# Side-chain swaps in a minibinder against an SRPBCC domain protein

Target, an SRPBCC domain-containing protein from a Dehalococcoidia bacterium: MNEVRLSVVLPLDQAAAFDLFTNRMSDWWPPDRKYTGPEATLHMEPSGRFWERGTDGAEVECGRVLDWSPPNRLVMDFYKGTDPDHPTRVTVSFVAESEGTRVAILHVPTAASLDLWESRAPLYVASWELCFTSLVAVA

Starting design, a 76-residue minibinder: RRRARIERENPELYEKMRELFRRIYEALREAGPSASEEEQIDIAGEVLKEFFGQPFDRSLVKQHYNSVKRYEELEQ

The two are predicted to dock like this:
């Protein structure tokens, strides 16, 4: 199974890195990775909803938060690149290191998305690399 | 640090991504400079379909077309 794994060390403590990744996702998520337009905002609720809202009020479900454990860990079902009937699974860890916080993603299929995974995994590598490049730029 | 090092643990997936992007880039070059953006996205979609053996939603195709354009700009 080809898991998608990327990480970067940010010059932030764990709580700041978690906040940047989650509550401030709209500040760094690449505009061309937004379904409802380049000005759309992204929203993560600890209660489970991960979604985006366009400036015209259109909403698109992007995933479902399964574990919200600041400042250490986020786990979610992830629909970007598939659809809500075929969730993938993303785990984000935030590990303190001497130079800041290592933010690491592990992105894997679920049973529902397994048949799609071979075609999606290389594309997720590309998208997460662009996302992490943007994340580093704002950190 | 704008150049903080992104660490990747699956080099085979990374190389598969790069080969896909190379094929899209070459197909776009063959279409020529007069192809519209919509035509270019259609071409990228056909390359994706051929490479993976299944069709892709147009929104996803456009995302990766844009990725190829960005990578091309950085390589120039």

The site spanned the target's helical residues 116–136, its N-terminal strand and a loop around D32 and R33. The binder's N-terminal loop ran along that strand, while its three helices and a connecting loop covered the rest. All structures and binding effects described here were computed, and none was measured.

## 1. R8S

Swapping R8 for serine made predicted binding stronger than in the starting design. The arginine, in the binder's N-terminal loop, had formed a salt bridge with target E129, whereas serine only grazed target R5, L6 and V125. Binder Y14 now lay against target V125 and hydrogen-bonded to E129, so removing the long side chain may have let its neighbours settle better. This variant became the running best.

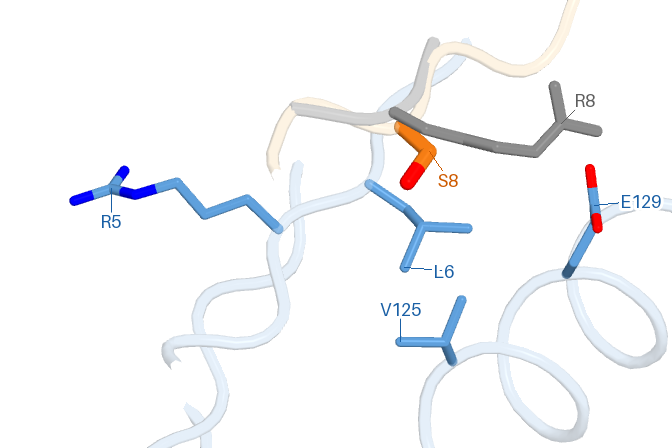
Binder swap R8S near target R5, L6, V125 and E129, with the old side chain gray, the new one orange and target residues blue. In every panel, a dashed line is a polar contact in that particular model; the text goes by what most predictions agree on, which may be fewer bonds.

## 2. L13N, Q63N and L74M

Together, L13N, Q63N and L74M caused a large predicted loss. In binder helix 1, L13 had rested on target N2, A121, P122 and V125. Asparagine hydrogen-bonded to N2 but left P122 and V125, plausibly a poor trade on a nonpolar patch. In helix 3, N63 kept the backbone hydrogen bond to target R33, and M74 made no lasting contact. The variant was dropped.

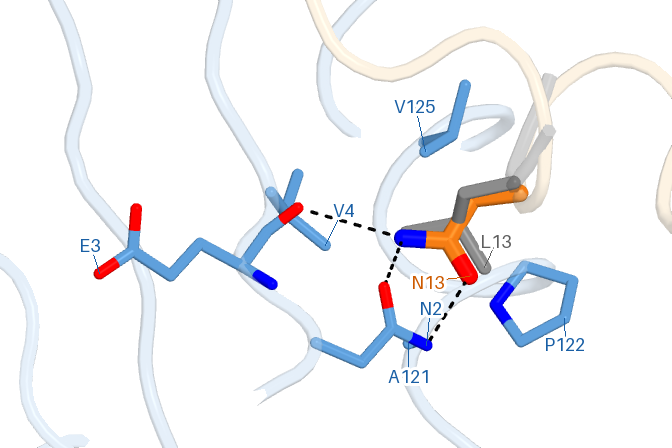
Binder swap L13N beside target N2, A121, P122 and V125.

## 3. K16A and M17R

Predicted affinity was far lower with K16A and M17R in helix 1. Alanine still touched target P122 but gave up the lysine's salt bridge with target E118. Arginine kept the methionine's contacts with target P122 and A126 and paired with E129, while binder Y14 lost its hold on target V125 and E129. The new salt bridge apparently did not compensate, and neither swap was kept.

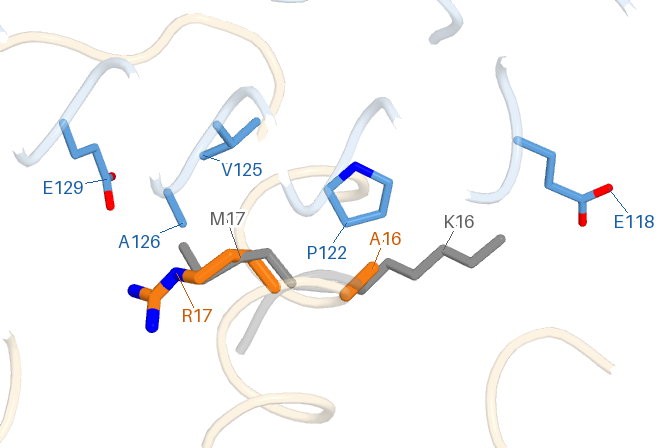
Binder swaps K16A and M17R with target E118, P122, A126 and E129.

## 4. F56M and L60V

The variant carrying F56M and L60V had much weaker predicted binding. Binder loop residue 56 shifted from target L123 to S119, and helix 3 residue 60 from target R120 to G81. Losing an aromatic ring and shortening the leucine may have left this region poorly filled. The running best stood.

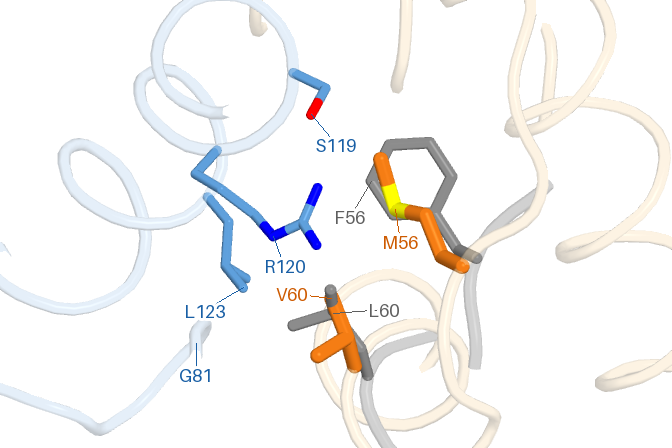
Binder swaps F56M and L60V among target G81, S119, R120 and L123.

## 5. N66Y and Y71F

N66Y and Y71F, both in helix 3, gave a predicted gain. Tyrosine 66 lay against target D32, as asparagine had. Phenylalanine 71 kept its predecessor's contacts with target A126, E129 and L130 but could not hydrogen-bond to E129, and binder Y14 lost its bond to that residue too. Binder M17, F56 and Q63 picked up contacts with target V125, R120 and R33, respectively. Better packing may have outweighed the lost bonds, and both swaps were carried forward.

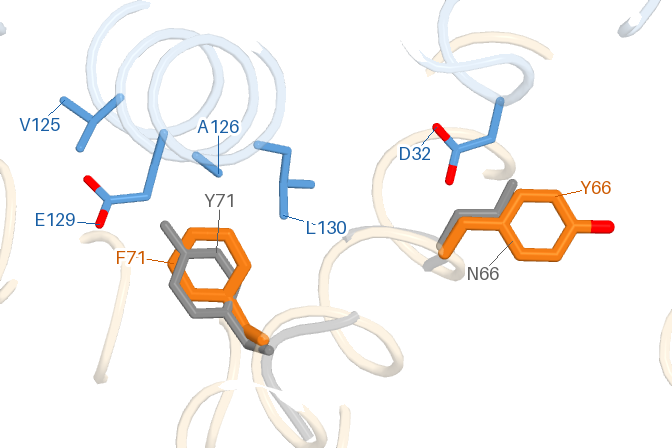
Binder swaps N66Y and Y71F with target D32, A126, E129 and L130.

## 6. A4V

A4V alone made predicted binding much weaker. Both side chains touched target V136 from the binder's N-terminal loop, but with valine present, binder I6 lost contact with target V8. The branched side chain may have crowded the loop out of position. Alanine was retained.

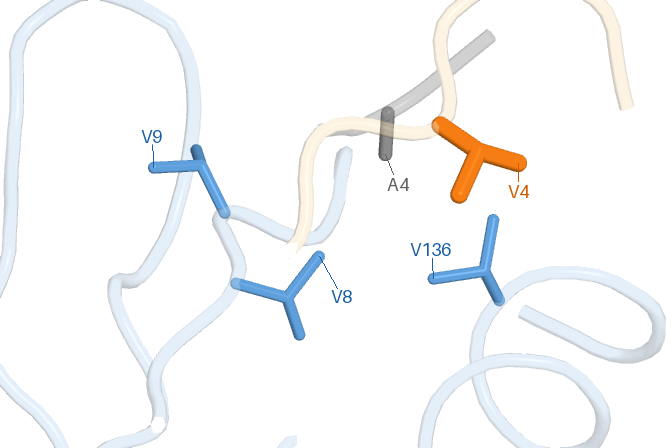
Binder swap A4V near target V8, V9 and V136.

## 7. Y14E, S59R and K62R

Predicted affinity was higher with Y14E, S59R and K62R. Glutamate 14 stayed against target V125, although it brought a like charge close to target E129. In helix 3, R59 reached target Y35, where serine had made no lasting contact, and position 62 remained off the interface. Binder S8 also settled on target L6, while binder N10 touched target V4 and hydrogen-bonded to the R5 backbone. No one swap could be credited, and all three entered the running best.

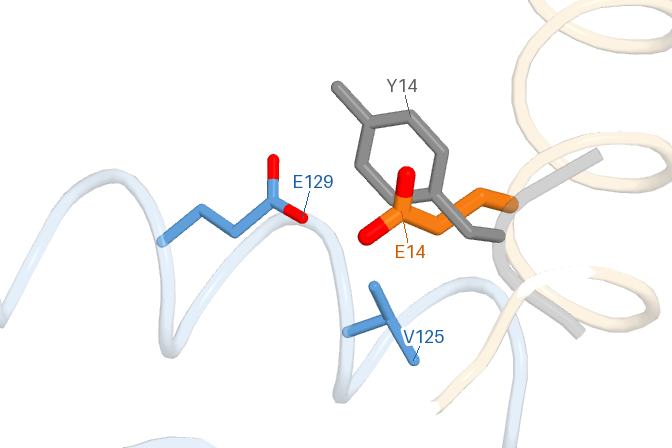
Binder swap Y14E beside target V125 and E129.

## 8. E12Y, F21E and Q63W

A large predicted loss followed E12Y, F21E and Q63W. Binder position 12 only brushed target N2 before and after. Tryptophan 63 kept the contacts with target R33 and added Y35 and K80, but glutamate 21 nearly lost the phenylalanine's contact with target A126. Binder L48 and F71 also shed contacts with the target's helical face. A charge replacing a ring beside this nonpolar surface was a plausible cause, and the variant was discarded.

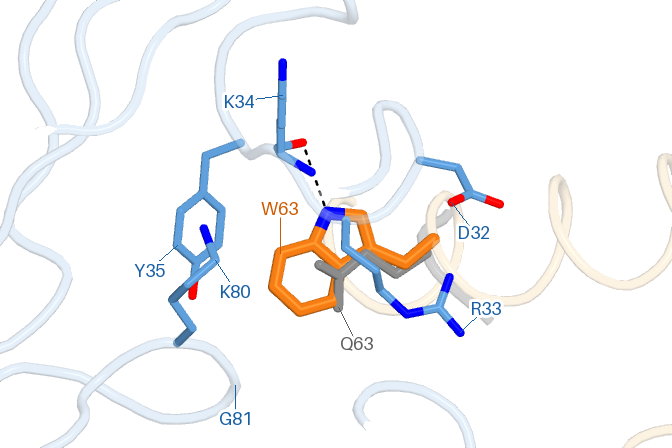
Binder swap Q63W near target R33, Y35 and K80.

## 9. Q63H

With Q63H, predicted binding was far weaker. Histidine still lay against target R33, but the hydrogen bond from the binder's backbone was gone, and binder F56 left target S119. The ring may have fitted poorly here. That bond was no guarantee, since the variants containing N63 and W63 had kept it and also fared badly. Glutamine stayed.

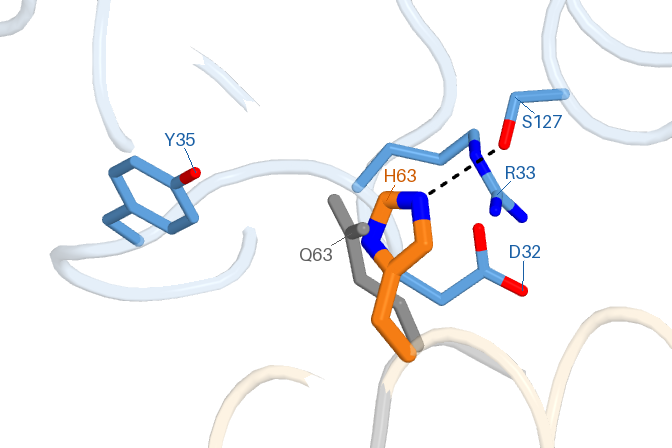
Binder swap Q63H near target D32, R33 and Y35.

## 10. F52L, F56R and Y66H

Combining F52L, F56R and Y66H lowered predicted affinity sharply. In helix 2, leucine 52 kept target S119 but lost P122. Arginine 56 hydrogen-bonded to the target's G81 backbone, yet placed a positive charge beside target R120, where phenylalanine had packed. Histidine 66 still touched target D32. Reduced packing and charge repulsion may both have contributed, and none of the swaps was kept.

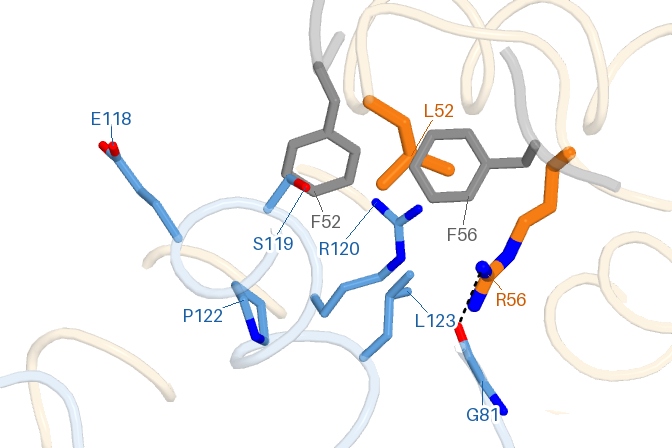
Binder swaps F52L and F56R with target G81, S119, R120 and P122.

## 11. E9S

E9S left predicted binding about the same. Serine lost the glutamate's packing against target R5 but preserved the hydrogen bond between their backbones, suggesting that the main chain mattered more here. Binder S8 and N10 lost their recently acquired strand contacts at no evident cost. The running best was unchanged.

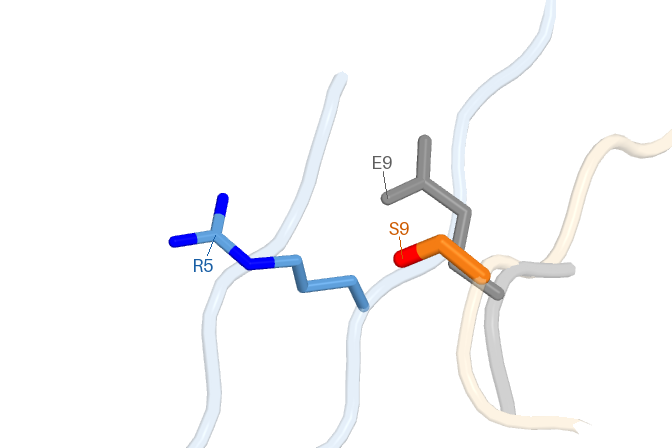
Binder swap E9S beside target R5.

## 12. E7M and R59G

E7M with R59G produced no clear predicted gain or loss. Methionine kept the backbone pairing with target S7 but gave up the salt bridge to target R102, and glycine lost the arginine's contact with target Y35. Neither side-chain interaction appeared essential, although the swaps were not adopted.

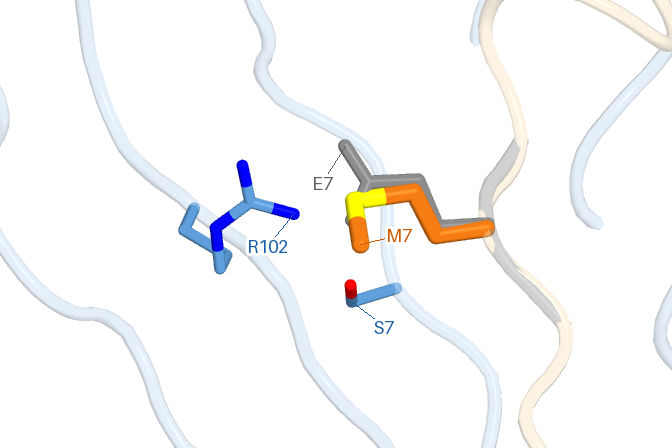
Binder swap E7M with target S7 and R102.

## 13. E12D, L13M and F52W

Predicted binding was much weaker after E12D, L13M and F52W. Aspartate 12 lost an already marginal contact with target N2. Methionine 13 gained target V4 but left P122, while tryptophan 52 added target E118 to its neighbours S119 and P122. Binder E14 and M17 lost target V125, and binder L48 lost target L123. The reshaped side chains may have disturbed the fit along this helix, and the variant was set aside.

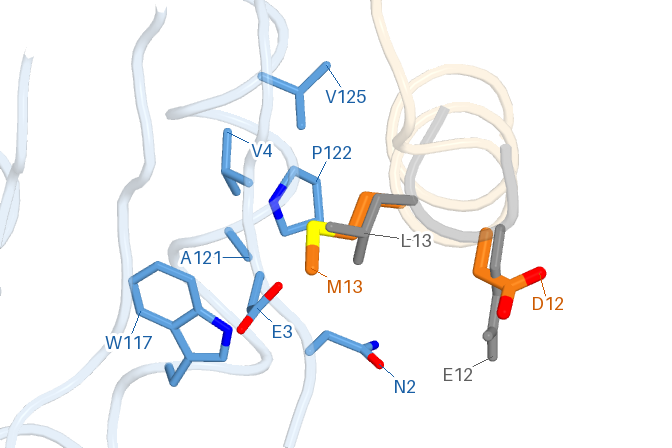
Binder swaps L13M and E12D near target N2, V4, A121, P122 and V125.

## 14. K16F

The single swap K16F brought a large predicted loss. Phenylalanine touched target P122 but could not pair with target E118, and new nonpolar contacts from binder L13, L20 and L60 did not rescue it. Together with the variant containing K16A, this suggested that the salt bridge mattered. Lysine was retained.

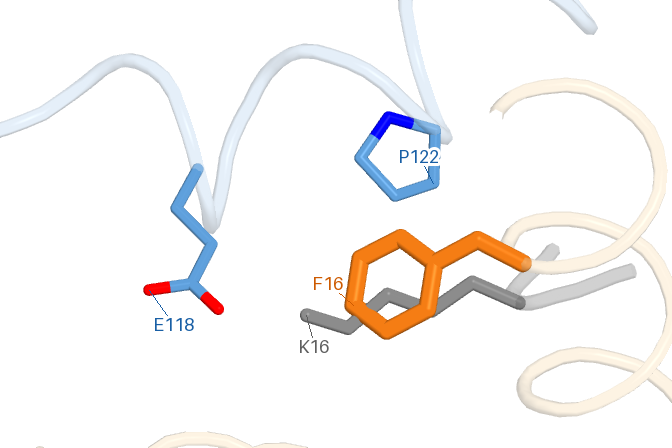
Binder swap K16F beside target E118 and P122.

## 15. L60K

L60K made predicted affinity far lower. Leucine had nestled against target G81 and R120, whereas lysine only skimmed G81, and a new hydrogen bond from binder Q54 to target S119 did not compensate. As in the variant containing L60V, contact with R120 was lost, suggesting that leucine's nonpolar bulk suited this spot. The swap was rejected.

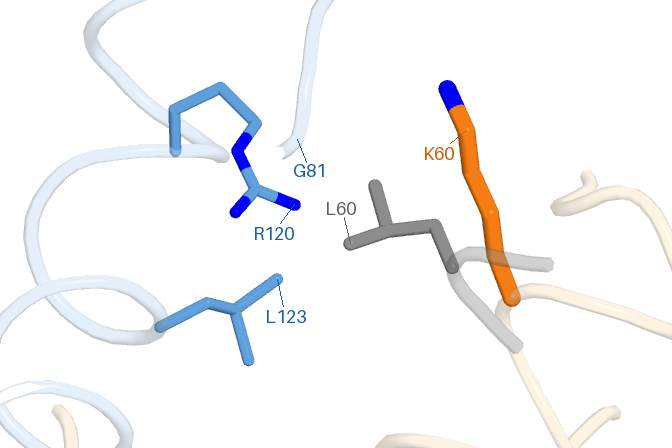
Binder swap L60K near target G81, R120 and L123.

## 16. E7L, L48Y and F56Y

With E7L, L48Y and F56Y, predicted binding weakened greatly. Leucine 7 kept its backbone bond to target S7 but lost the R102 salt bridge. In helix 2, tyrosine 48 stayed on target L123 and added hydrogen bonds to S119 and R120, while tyrosine 56 no longer held either of those two residues. Because E7M had been tolerated in variant 12, the tyrosines were the likelier cause. The running best remained.

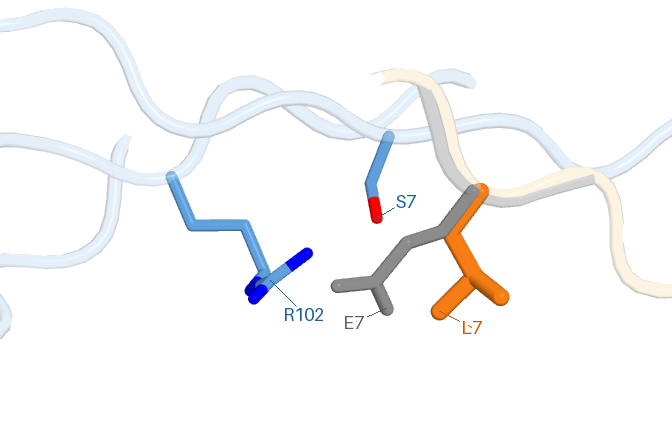
Binder swap E7L with target S7 and R102.

## 17. E7Q and R59K

Predicted affinity was lower with E7Q and R59K. Glutamine kept the backbone bond to target S7 and replaced the R102 salt bridge with a hydrogen bond, while lysine only grazed target Y35. These contacts did not explain the result, since variant 12 had lost both side-chain interactions without penalty. Neither swap was kept.

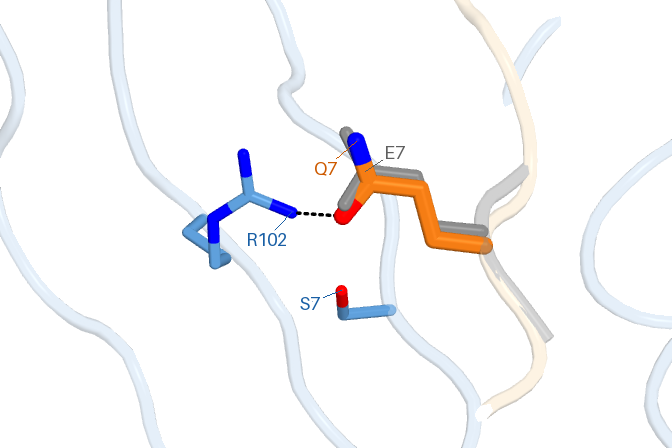
Binder swap E7Q with target S7 and R102.

## 18. E7V, S8N and Q54E

E7V, S8N and Q54E left predicted affinity essentially unchanged. Valine kept the backbone pairing with target S7 without the R102 salt bridge, and asparagine touched target L6 as serine had. In the binder's connecting loop, E54 turned marginal contacts into a hydrogen bond with target S119 and a salt bridge with R120. These may have offset losses elsewhere or simply mattered little. The variant was not adopted.

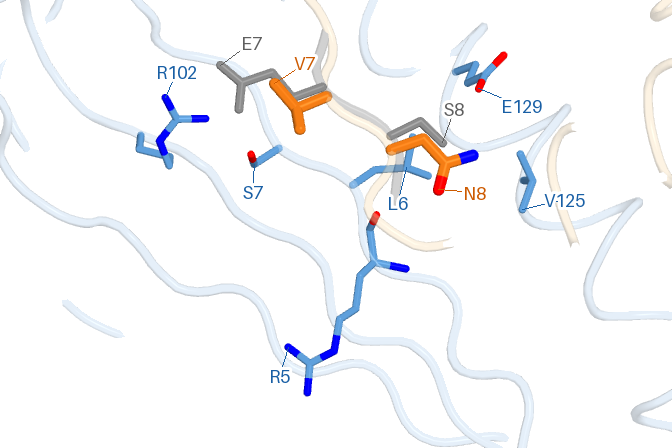
Binder swaps E7V and S8N near target R5, L6, S7 and R102.

## The final design

Variant 7 was the overall best, carrying R8S, Y14E, S59R, K62R, N66Y and Y71F. Its predicted binding was far stronger than that of the starting design, and its interface was modelled with confidence.

Final sequence: RRRARIESENPELEEKMRELFRRIYEALREAGPSASEEEQIDIAGEVLKEFFGQPFDRRLVRQHYYSVKRFEELEQ

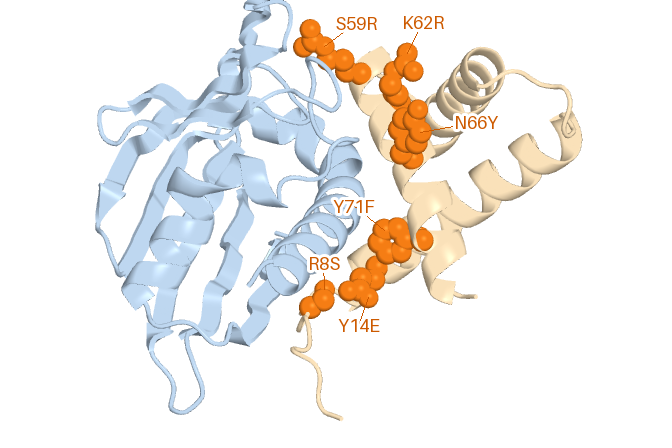
The final complex, with the target pale blue, the binder pale orange and side chains that differ from the start as orange spheres.

## What the predictions favored

The predictions favored close nonpolar packing on the target's helical face: binder L13, M17 and F21 over target A121, P122, V125 and A126, and binder L48, F52 and F56 around target S119, R120, P122 and L123. Binder F71 covered target A126, E129 and L130, with Y66 against target D32. These preferences came from combined swaps, so individual contributions remained uncertain.

Single swaps gave firmer support for a small alanine at binder position 4, serine over arginine at 8, a lysine at 16 facing target E118, glutamine over histidine at 63 beside target R33, and leucine over lysine at 60. Binder positions 7 and 9 paired with the target's strand through their backbones and tolerated some different side chains.

The predictions argued against extra bulk at position 4, loss of the positive charge at 16, and charged or polar replacements in the nonpolar contacts, particularly positive charges near target R120. Added hydrogen bonds and salt bridges did not make up for lost packing.